The surface this antibody Fv covers on its target, a CxxH/CxxC protein from Bacillaceae, consists mainly of a glutamate-rich helix and a neighbouring loop bearing cysteines and a tyrosine. Every structure and binding effect here is computed rather than measured.

The target sequence: MAVTVAVSSSQVMEMKNIYCCKEHVEYGLEEVINESEVPPKLEEVKEQLPTVTCEYCGQLAEYIVSN

The starting design: VH: QVELVQSGAEVKKPGESLKISCKGSGYNFGILPIGWVRQAPGKGLEWMGEILPDIGRTEYSPSFQGQVTISADKSISTAYLQWSSLKASDTAMYYCARARLLHRDLDYWGQGTLVTVSS VL: DIALTQPASVSGSPGQSITISCTGTSSNNVDINSVSWYQQHPGKAPKLMIYEVSERPSGVSNRFSGSKSGNTASLTISGLQAEDEADYYCSSVEYSSRYWVFGGGTKLTVL

Computed backbone of the complex, before any changes:
Amino acid sequence: MAVTVAVSSSQVMEMKNIYCCKEHVEYGLEEVINESEVPPKLEEVKEQLPTVTCEYCGQLAEYIVSN
Amino acid sequence: QVELVQSGAEVKKPGESLKISCKGSGYNFGILPIGWVRQAPGKGLEWMGEILPDIGRTEYSPSFQGQVTISADKSISTAYLQWSSLKASDTAMYYCARARLLHRDLDYWGQGTLVTVSS
Amino acid sequence: DIALTQPASVSGSPGQSITISCTGTSSNNVDINSVSWYQQHPGKAPKLMIYEVSERPSGVSNRFSGSKSGNTASLTISGLQAEDEADYYCSSVEYSSRYWVFGGGTKLTVL
């Protein structure tokens, strides 16, 4: 499994989430739907945070998928 | 219901090639990584690398980079681990395991493929 | 080279509680908040027992629990039973890379 190597979102809050680029946000949504009885949440990566990469492809992340 | 089924045990000689398989069922195979884990006789678990089948992205442990090839054929829900030239030190049990990105764990494991390489 | 350090062995008597530690070193940037634990009986594949430090998968006995303190994760087995005799591995990911690491493993003997 790949893991995000940038400074984690530990400064924001410790939350279970998957960082995704625009192209692969669908994969993150499907994973949360398959693994959780709670509807997924989709948020955009905010500016001013350390650069975070997509867990699926390594490109810049633009979305956070969580439950 | 999630199941990973690996190909059968192999007895090989040094220098031979080998490709072993891991077939997943009971979930959308292509969206979660399949990792490969080696366990030499009497030793611990060593993560070798992984593939994310829908995307084709591979990652290798530095210890195994260039030593094996990890691949997948998503049309048949199967991942592969391949050697071009086996060594006696490749004798080990090889497991495949499904990774969950949300939980960062390896939640389902194949039964293992024993590879024996001897002259 | 080992990113996660475990004791080589632990032992306990039936009915007692035992704890297995898993300590990350500062040099490998291991995410202690995502530690998972695996049980392996001889000749069998590993089985996920704990994920995200303290969560139990469905079907895993509540005798198994996980915790963390500082850079050390712990697996606790209460009400120790003979069937708990097995090898136990912790695992997590390195912050600076995209690969998994396993601890060296701990052999649990039930006396």

HC and LC mark the binder's heavy and light chains, each numbered sequentially rather than by an antibody scheme. Each design adds one substitution to the reference, the best design so far, which at first is the starting one.

HC Asp54, in CDR-H2, rests against target Tyr27 and hydrogen-bonds to it. Would you estimate that HC D54W improves, impairs or maintains binding? It likely impairs it. The variant cannot be placed reliably on the target, so its contacts are unknown, but a bulky indole is plausibly a poor replacement for a small hydrogen-bond acceptor.

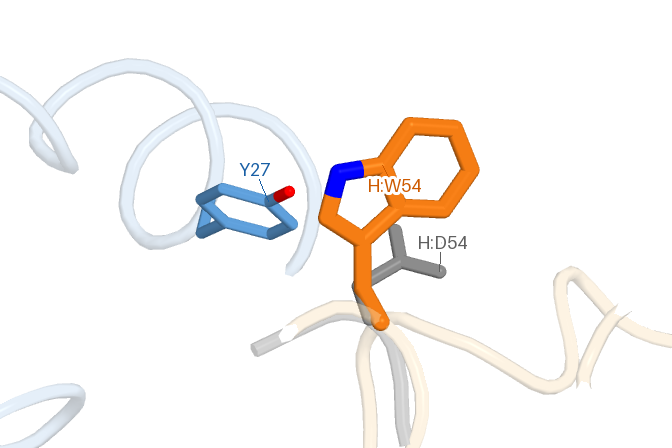
HC D54W laid onto the reference pose beside target Tyr27, with the old side chain gray, the new one orange and the target blue. These views use one predicted model apiece and draw its polar contacts as dashes; the description keeps to bonds found in a majority of the models.

LC Arg98, in CDR-L3, only grazes target Val5, Thr53, Cys54 and Gly58. Is LC R98L a gain, a loss or neutral for binding? Neutral, by prediction. Leucine brushes target Glu55, the pose shifts, and HC Leu102 meets target Glu35. One marginal contact seems to replace another, and the reference stands.

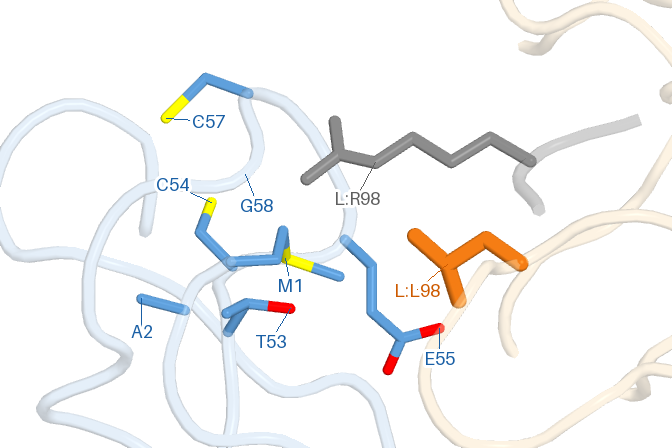
LC R98L with target Met1, Ala2, Thr53, Cys54, Glu55, Cys57 and Gly58.

LC Trp100, in the same loop, makes no lasting contact with the target. Is LC W100Y expected to increase affinity? No; little change is expected. Tyrosine also stays clear of the target, although the pose shifts and HC Leu102 again reaches target Glu35. Either aromatic ring apparently serves here, and tryptophan stays.

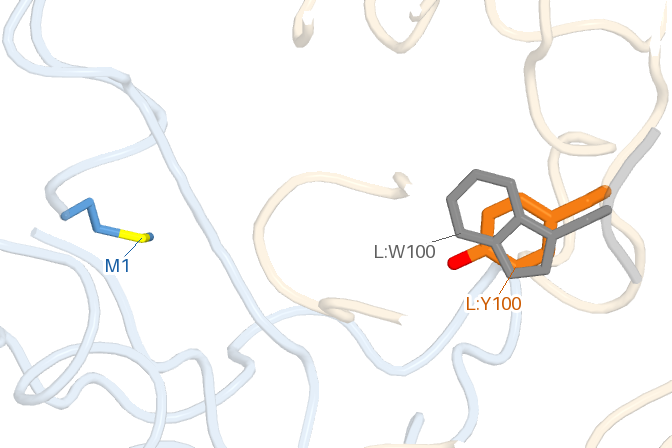
LC W100Y with target Met1.

Its neighbour, LC Tyr99, also lacks a consistent partner on the target. How does LC Y99M look for binding? Promising: predicted binding improves, and this design becomes the reference. Methionine finds no consistent partner either, so the contacts do not explain the gain. The pose does shift, which may point to an indirect effect.

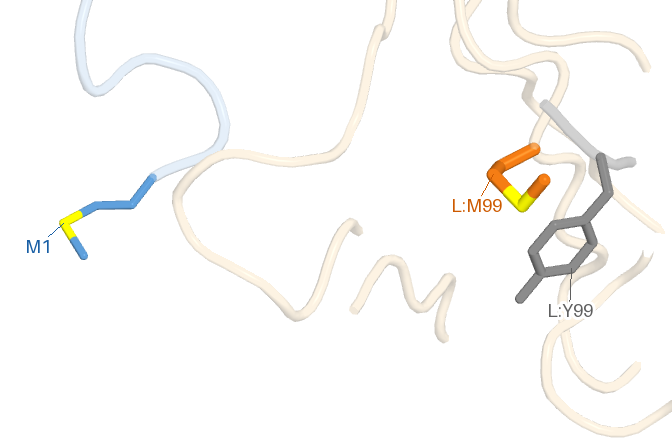
LC Y99M with target Met1.

HC Asp105, in CDR-H3, has no stable hold on the target. Does HC D105R improve, impair or maintain binding? It likely improves it, and the substitution joins LC Y99M in the reference.

Arginine forms a salt bridge with target Glu35. As the pose shifts, HC Arg100 gains a salt bridge and a hydrogen bond to target Glu31, and HC Arg57 moves its hydrogen bond from the backbone of target Glu55 to that of Cys57. Target Lys16 loses its contact with HC Leu102 and its salt bridge with LC Glu52. Turning a negative charge positive beside an acidic helix probably outweighs those losses.

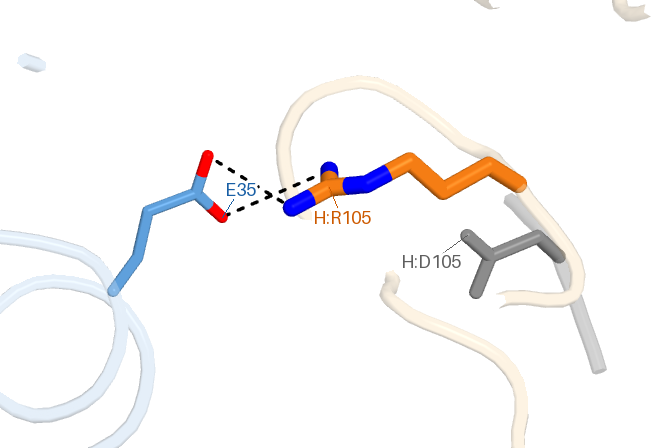
HC D105R with target Glu35.

HC Arg57, in CDR-H2, lies against target Cys57 and hydrogen-bonds to its backbone. Would you call HC R57L a gain, a loss or neutral? A large predicted loss. No dependable pose emerges, so we can only infer the cause: leucine's side chain has no hydrogen-bond donor to offer the target's backbone.

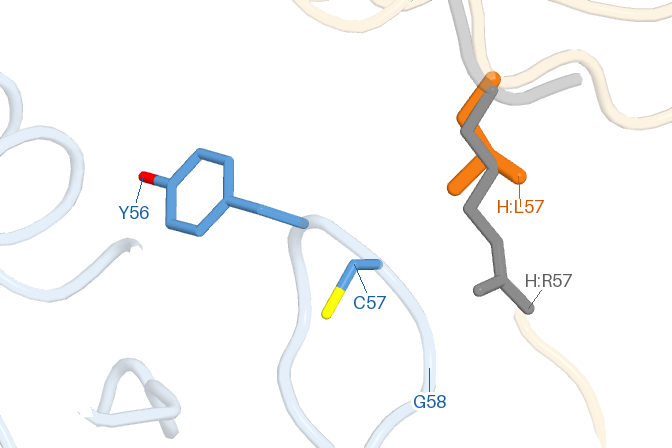
HC R57L with target Tyr56, Cys57 and Gly58.

LC Ser34, in CDR-L1, just brushes target Met15. Should we expect LC S34N to increase affinity? No; a decrease is expected. Asparagine sits more closely against that methionine, and LC Tyr95 reaches target Met13. However, HC Asn28 loses its hydrogen bond to target Glu30, while target Glu31 loses a hydrogen bond from HC Arg100 and contact with HC Leu102. Extra contact at the edge seems to come at the expense of the helix.

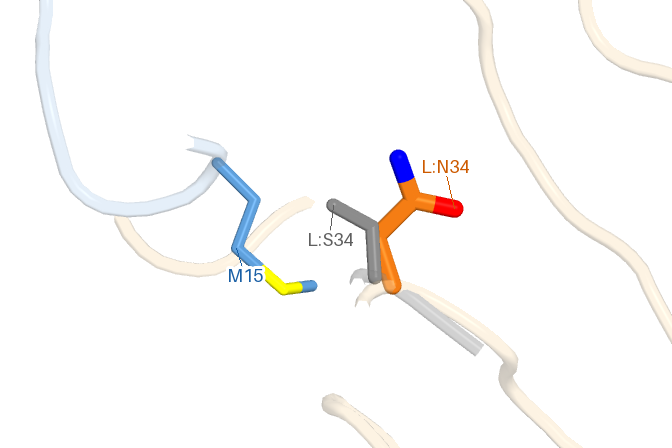
LC S34N with target Met15.

HC Ile55, in CDR-H2, nestles against target His24 and Tyr56. How does HC I55W look for binding? Unremarkable, with predicted binding about the same, so isoleucine stays. Tryptophan keeps both partners, hydrogen-bonds to target His24 and extends to target Tyr27 and Cys57. Meanwhile HC Asn28 and HC Ile31 lose their contacts with target Glu30, and HC Asp54 no longer presses against target Tyr27. The larger ring appears to cost its neighbours about as much as it adds.

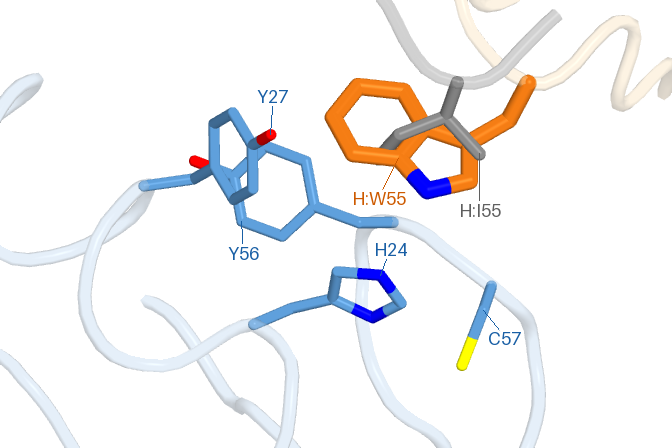
HC I55W with target His24, Tyr27, Tyr56 and Cys57.

LC Trp100 still makes no lasting target contact. Would you estimate that LC W100P improves, impairs or maintains binding? It likely impairs it. Proline makes no lasting contact either, yet the heavy chain's contacts rearrange. HC Leu101 and HC His103 gain packing on the target helix, and HC Arg57 switches backbone partners, but the hydrogen bonds from HC Asn28 to target Glu30 and from HC Arg100 to target Glu31 disappear. Since tyrosine is tolerated here, an aromatic residue may support the binding loops in a way proline cannot.

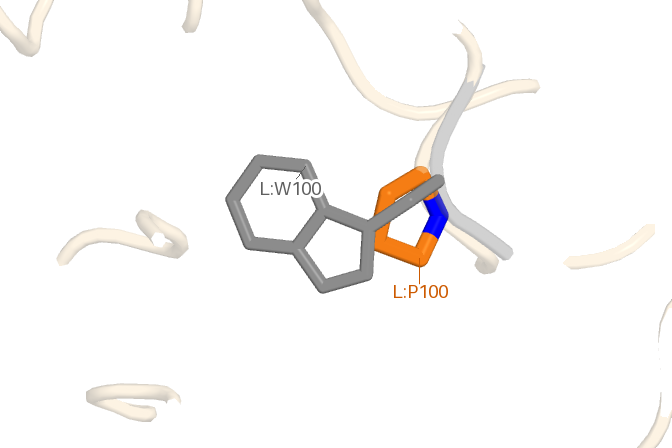
LC W100P, with the reference binder laid onto the new pose and no target residue near enough to draw.

HC Asn28, in CDR-H1, hydrogen-bonds to target Glu30. Is HC N28D a gain, a loss or neutral? A predicted loss. Aspartate has nearly the same shape, but it sets a negative charge beside the glutamate, probably turning attraction into repulsion. Farther away, HC His103 loses hydrogen bonds to target Lys16 and Asn67, and HC Leu102 parts from target Ser66.

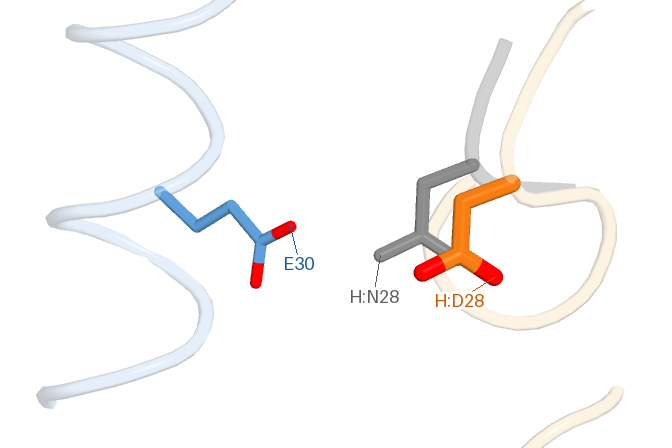
HC N28D with target Glu30.

HC Leu32, also in CDR-H1, leans on target Glu31. Is HC L32N expected to increase affinity? Yes, an increase is expected, and the substitution is carried into the reference. Asparagine hydrogen-bonds to that glutamate, suggesting that a polar donor suits a carboxylate better than a hydrocarbon does.

Other contacts change too. HC Leu101 meets target Glu31, HC His103 meets target Glu35, and HC Arg57 bonds to the backbone of target Cys54. In exchange, HC Arg100 and HC Leu102 give up hydrogen bonds to target Glu31, so the new amide bond may be only part of the explanation.

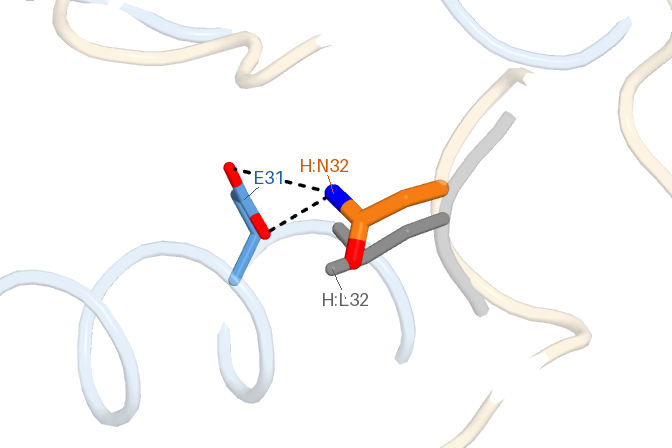
HC L32N with target Glu31.

Next door, HC Ile31 fits against target Tyr27 and Glu30. How does HC I31M look for binding? Very poor; predicted binding deteriorates sharply. Methionine touches the same residues, but HC Asn28 and HC Asn32 lose their hydrogen bonds to target Glu30 and Glu31, and HC Ile55 loses touch with target Tyr27. Isoleucine's branched shape may position these neighbours better than a long, flexible chain can.

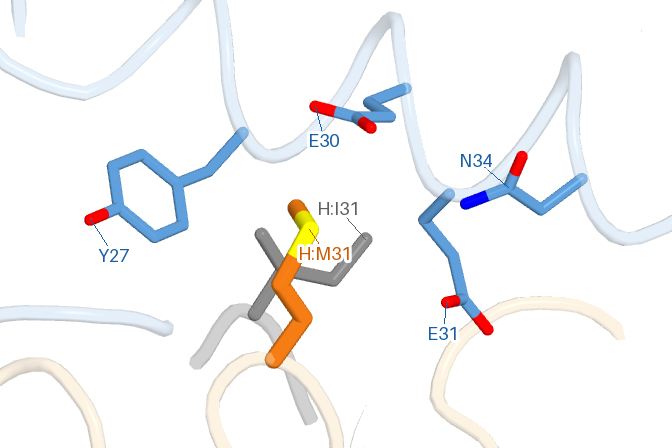
HC I31M with target Tyr27, Glu30, Glu31 and Asn34.

Take HC Ile31 again, against target Tyr27 and Glu30. Does HC I31G improve, impair or maintain binding? It likely impairs it severely. Glycine only skims target Tyr27 and Tyr56, and the same neighbouring contacts vanish as with methionine. Both lengthening and removing the side chain are costly, which suggests that this site needs a particular shape.

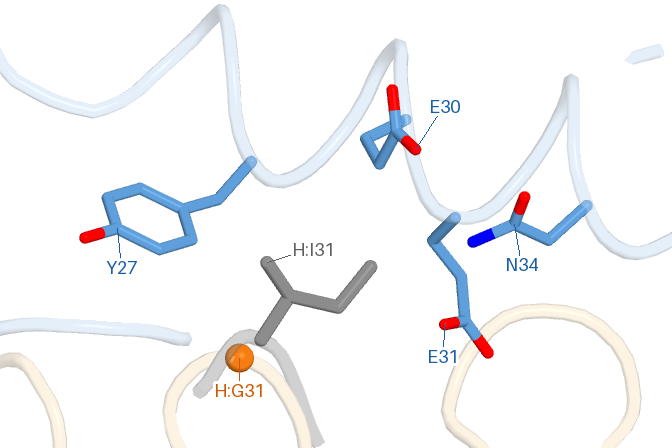
HC I31G with target Tyr27, Glu30, Glu31 and Asn34.

In the current reference, HC Ile55 touches target His24, Tyr27 and Tyr56. Would you label HC I55L a gain, a loss or neutral? Neutral, as computed, and the reference is unchanged. Leucine lies against the same rings. Together with the tryptophan design, this suggests a site that accepts hydrophobic side chains of varied shape.

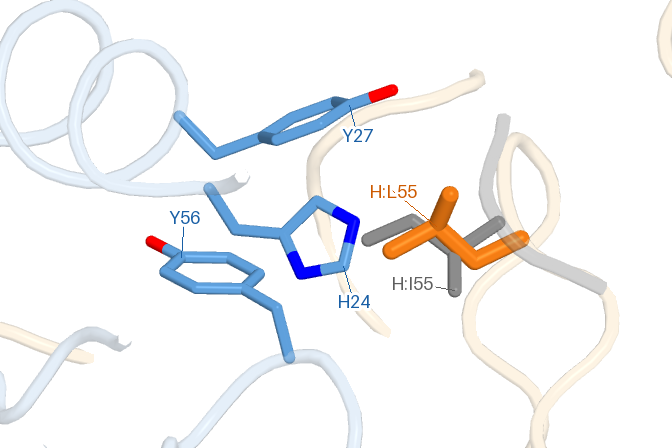
HC I55L with target His24, Tyr27 and Tyr56.

HC Arg57 now hydrogen-bonds to the backbone of target Cys54 and Glu55 while resting on target Cys57. In this setting, is HC R57L expected to increase affinity? No; a large decrease is expected, as before. Leucine keeps the contact with target Cys57 but makes neither hydrogen bond, and HC Leu101 slips away from target Glu31 and Glu55. Packing alone apparently cannot replace arginine's polar grip on this loop.

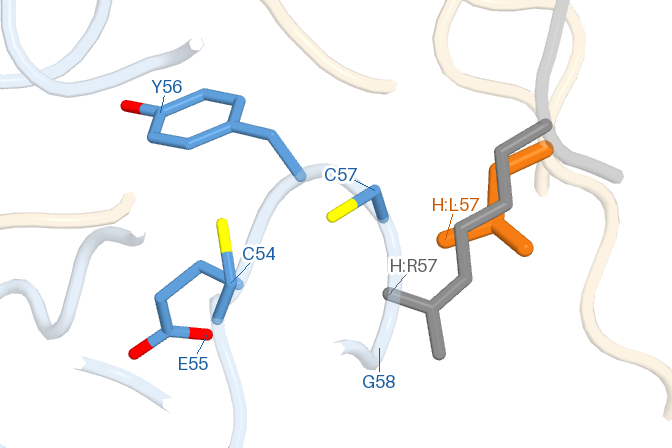
HC R57L with target Cys54, Glu55, Tyr56, Cys57 and Gly58.

The best design of the series carries LC Y99M, HC D105R and HC L32N. It is predicted to bind far better than the starting design, with moderate confidence in its modelled interface.

Its sequence: VH: QVELVQSGAEVKKPGESLKISCKGSGYNFGINPIGWVRQAPGKGLEWMGEILPDIGRTEYSPSFQGQVTISADKSISTAYLQWSSLKASDTAMYYCARARLLHRRLDYWGQGTLVTVSS VL: DIALTQPASVSGSPGQSITISCTGTSSNNVDINSVSWYQQHPGKAPKLMIYEVSERPSGVSNRFSGSKSGNTASLTISGLQAEDEADYYCSSVEYSSRMWVFGGGTKLTVL

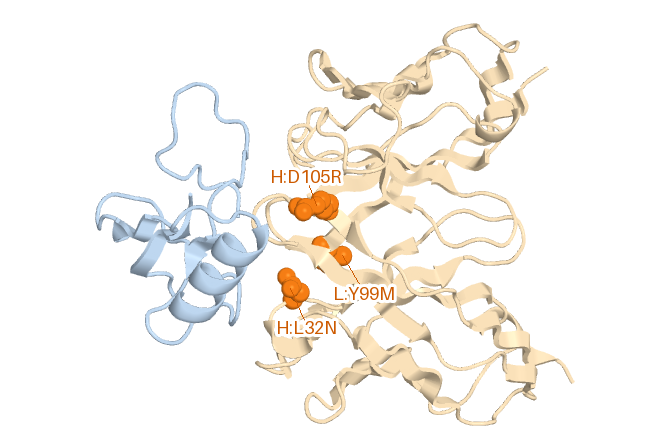
The whole final complex, with the target pale blue, the binder pale orange and the side chains that differ from the start as orange spheres.

So what does this target want from a binder? Along its acidic helix, the predictions favor hydrogen-bond donors and positive charge: HC Asn28 facing target Glu30, HC Asn32 facing target Glu31, and HC Arg105 facing target Glu35, with HC Arg100 bridging the latter two glutamates. Beside target Tyr27 they favor the branched HC Ile31 and the small, polar HC Asp54, while HC position 55 accepts isoleucine, leucine or tryptophan. At the target's cysteine loop they favor HC Arg57, which can bond to the backbone. HC Leu101 and HC Leu102 add packing, and HC Arg104 pairs with target Glu55, though no substitution tests these. Away from direct contact, the predictions favor methionine at LC position 99 and an aromatic residue at LC position 100.

They disfavor a negative charge facing the helix's glutamates, tryptophan at HC position 54, methionine or glycine at HC position 31, leucine at HC position 57, asparagine at LC position 34 and proline at LC position 100. A new contact is best judged together with the contacts it displaces.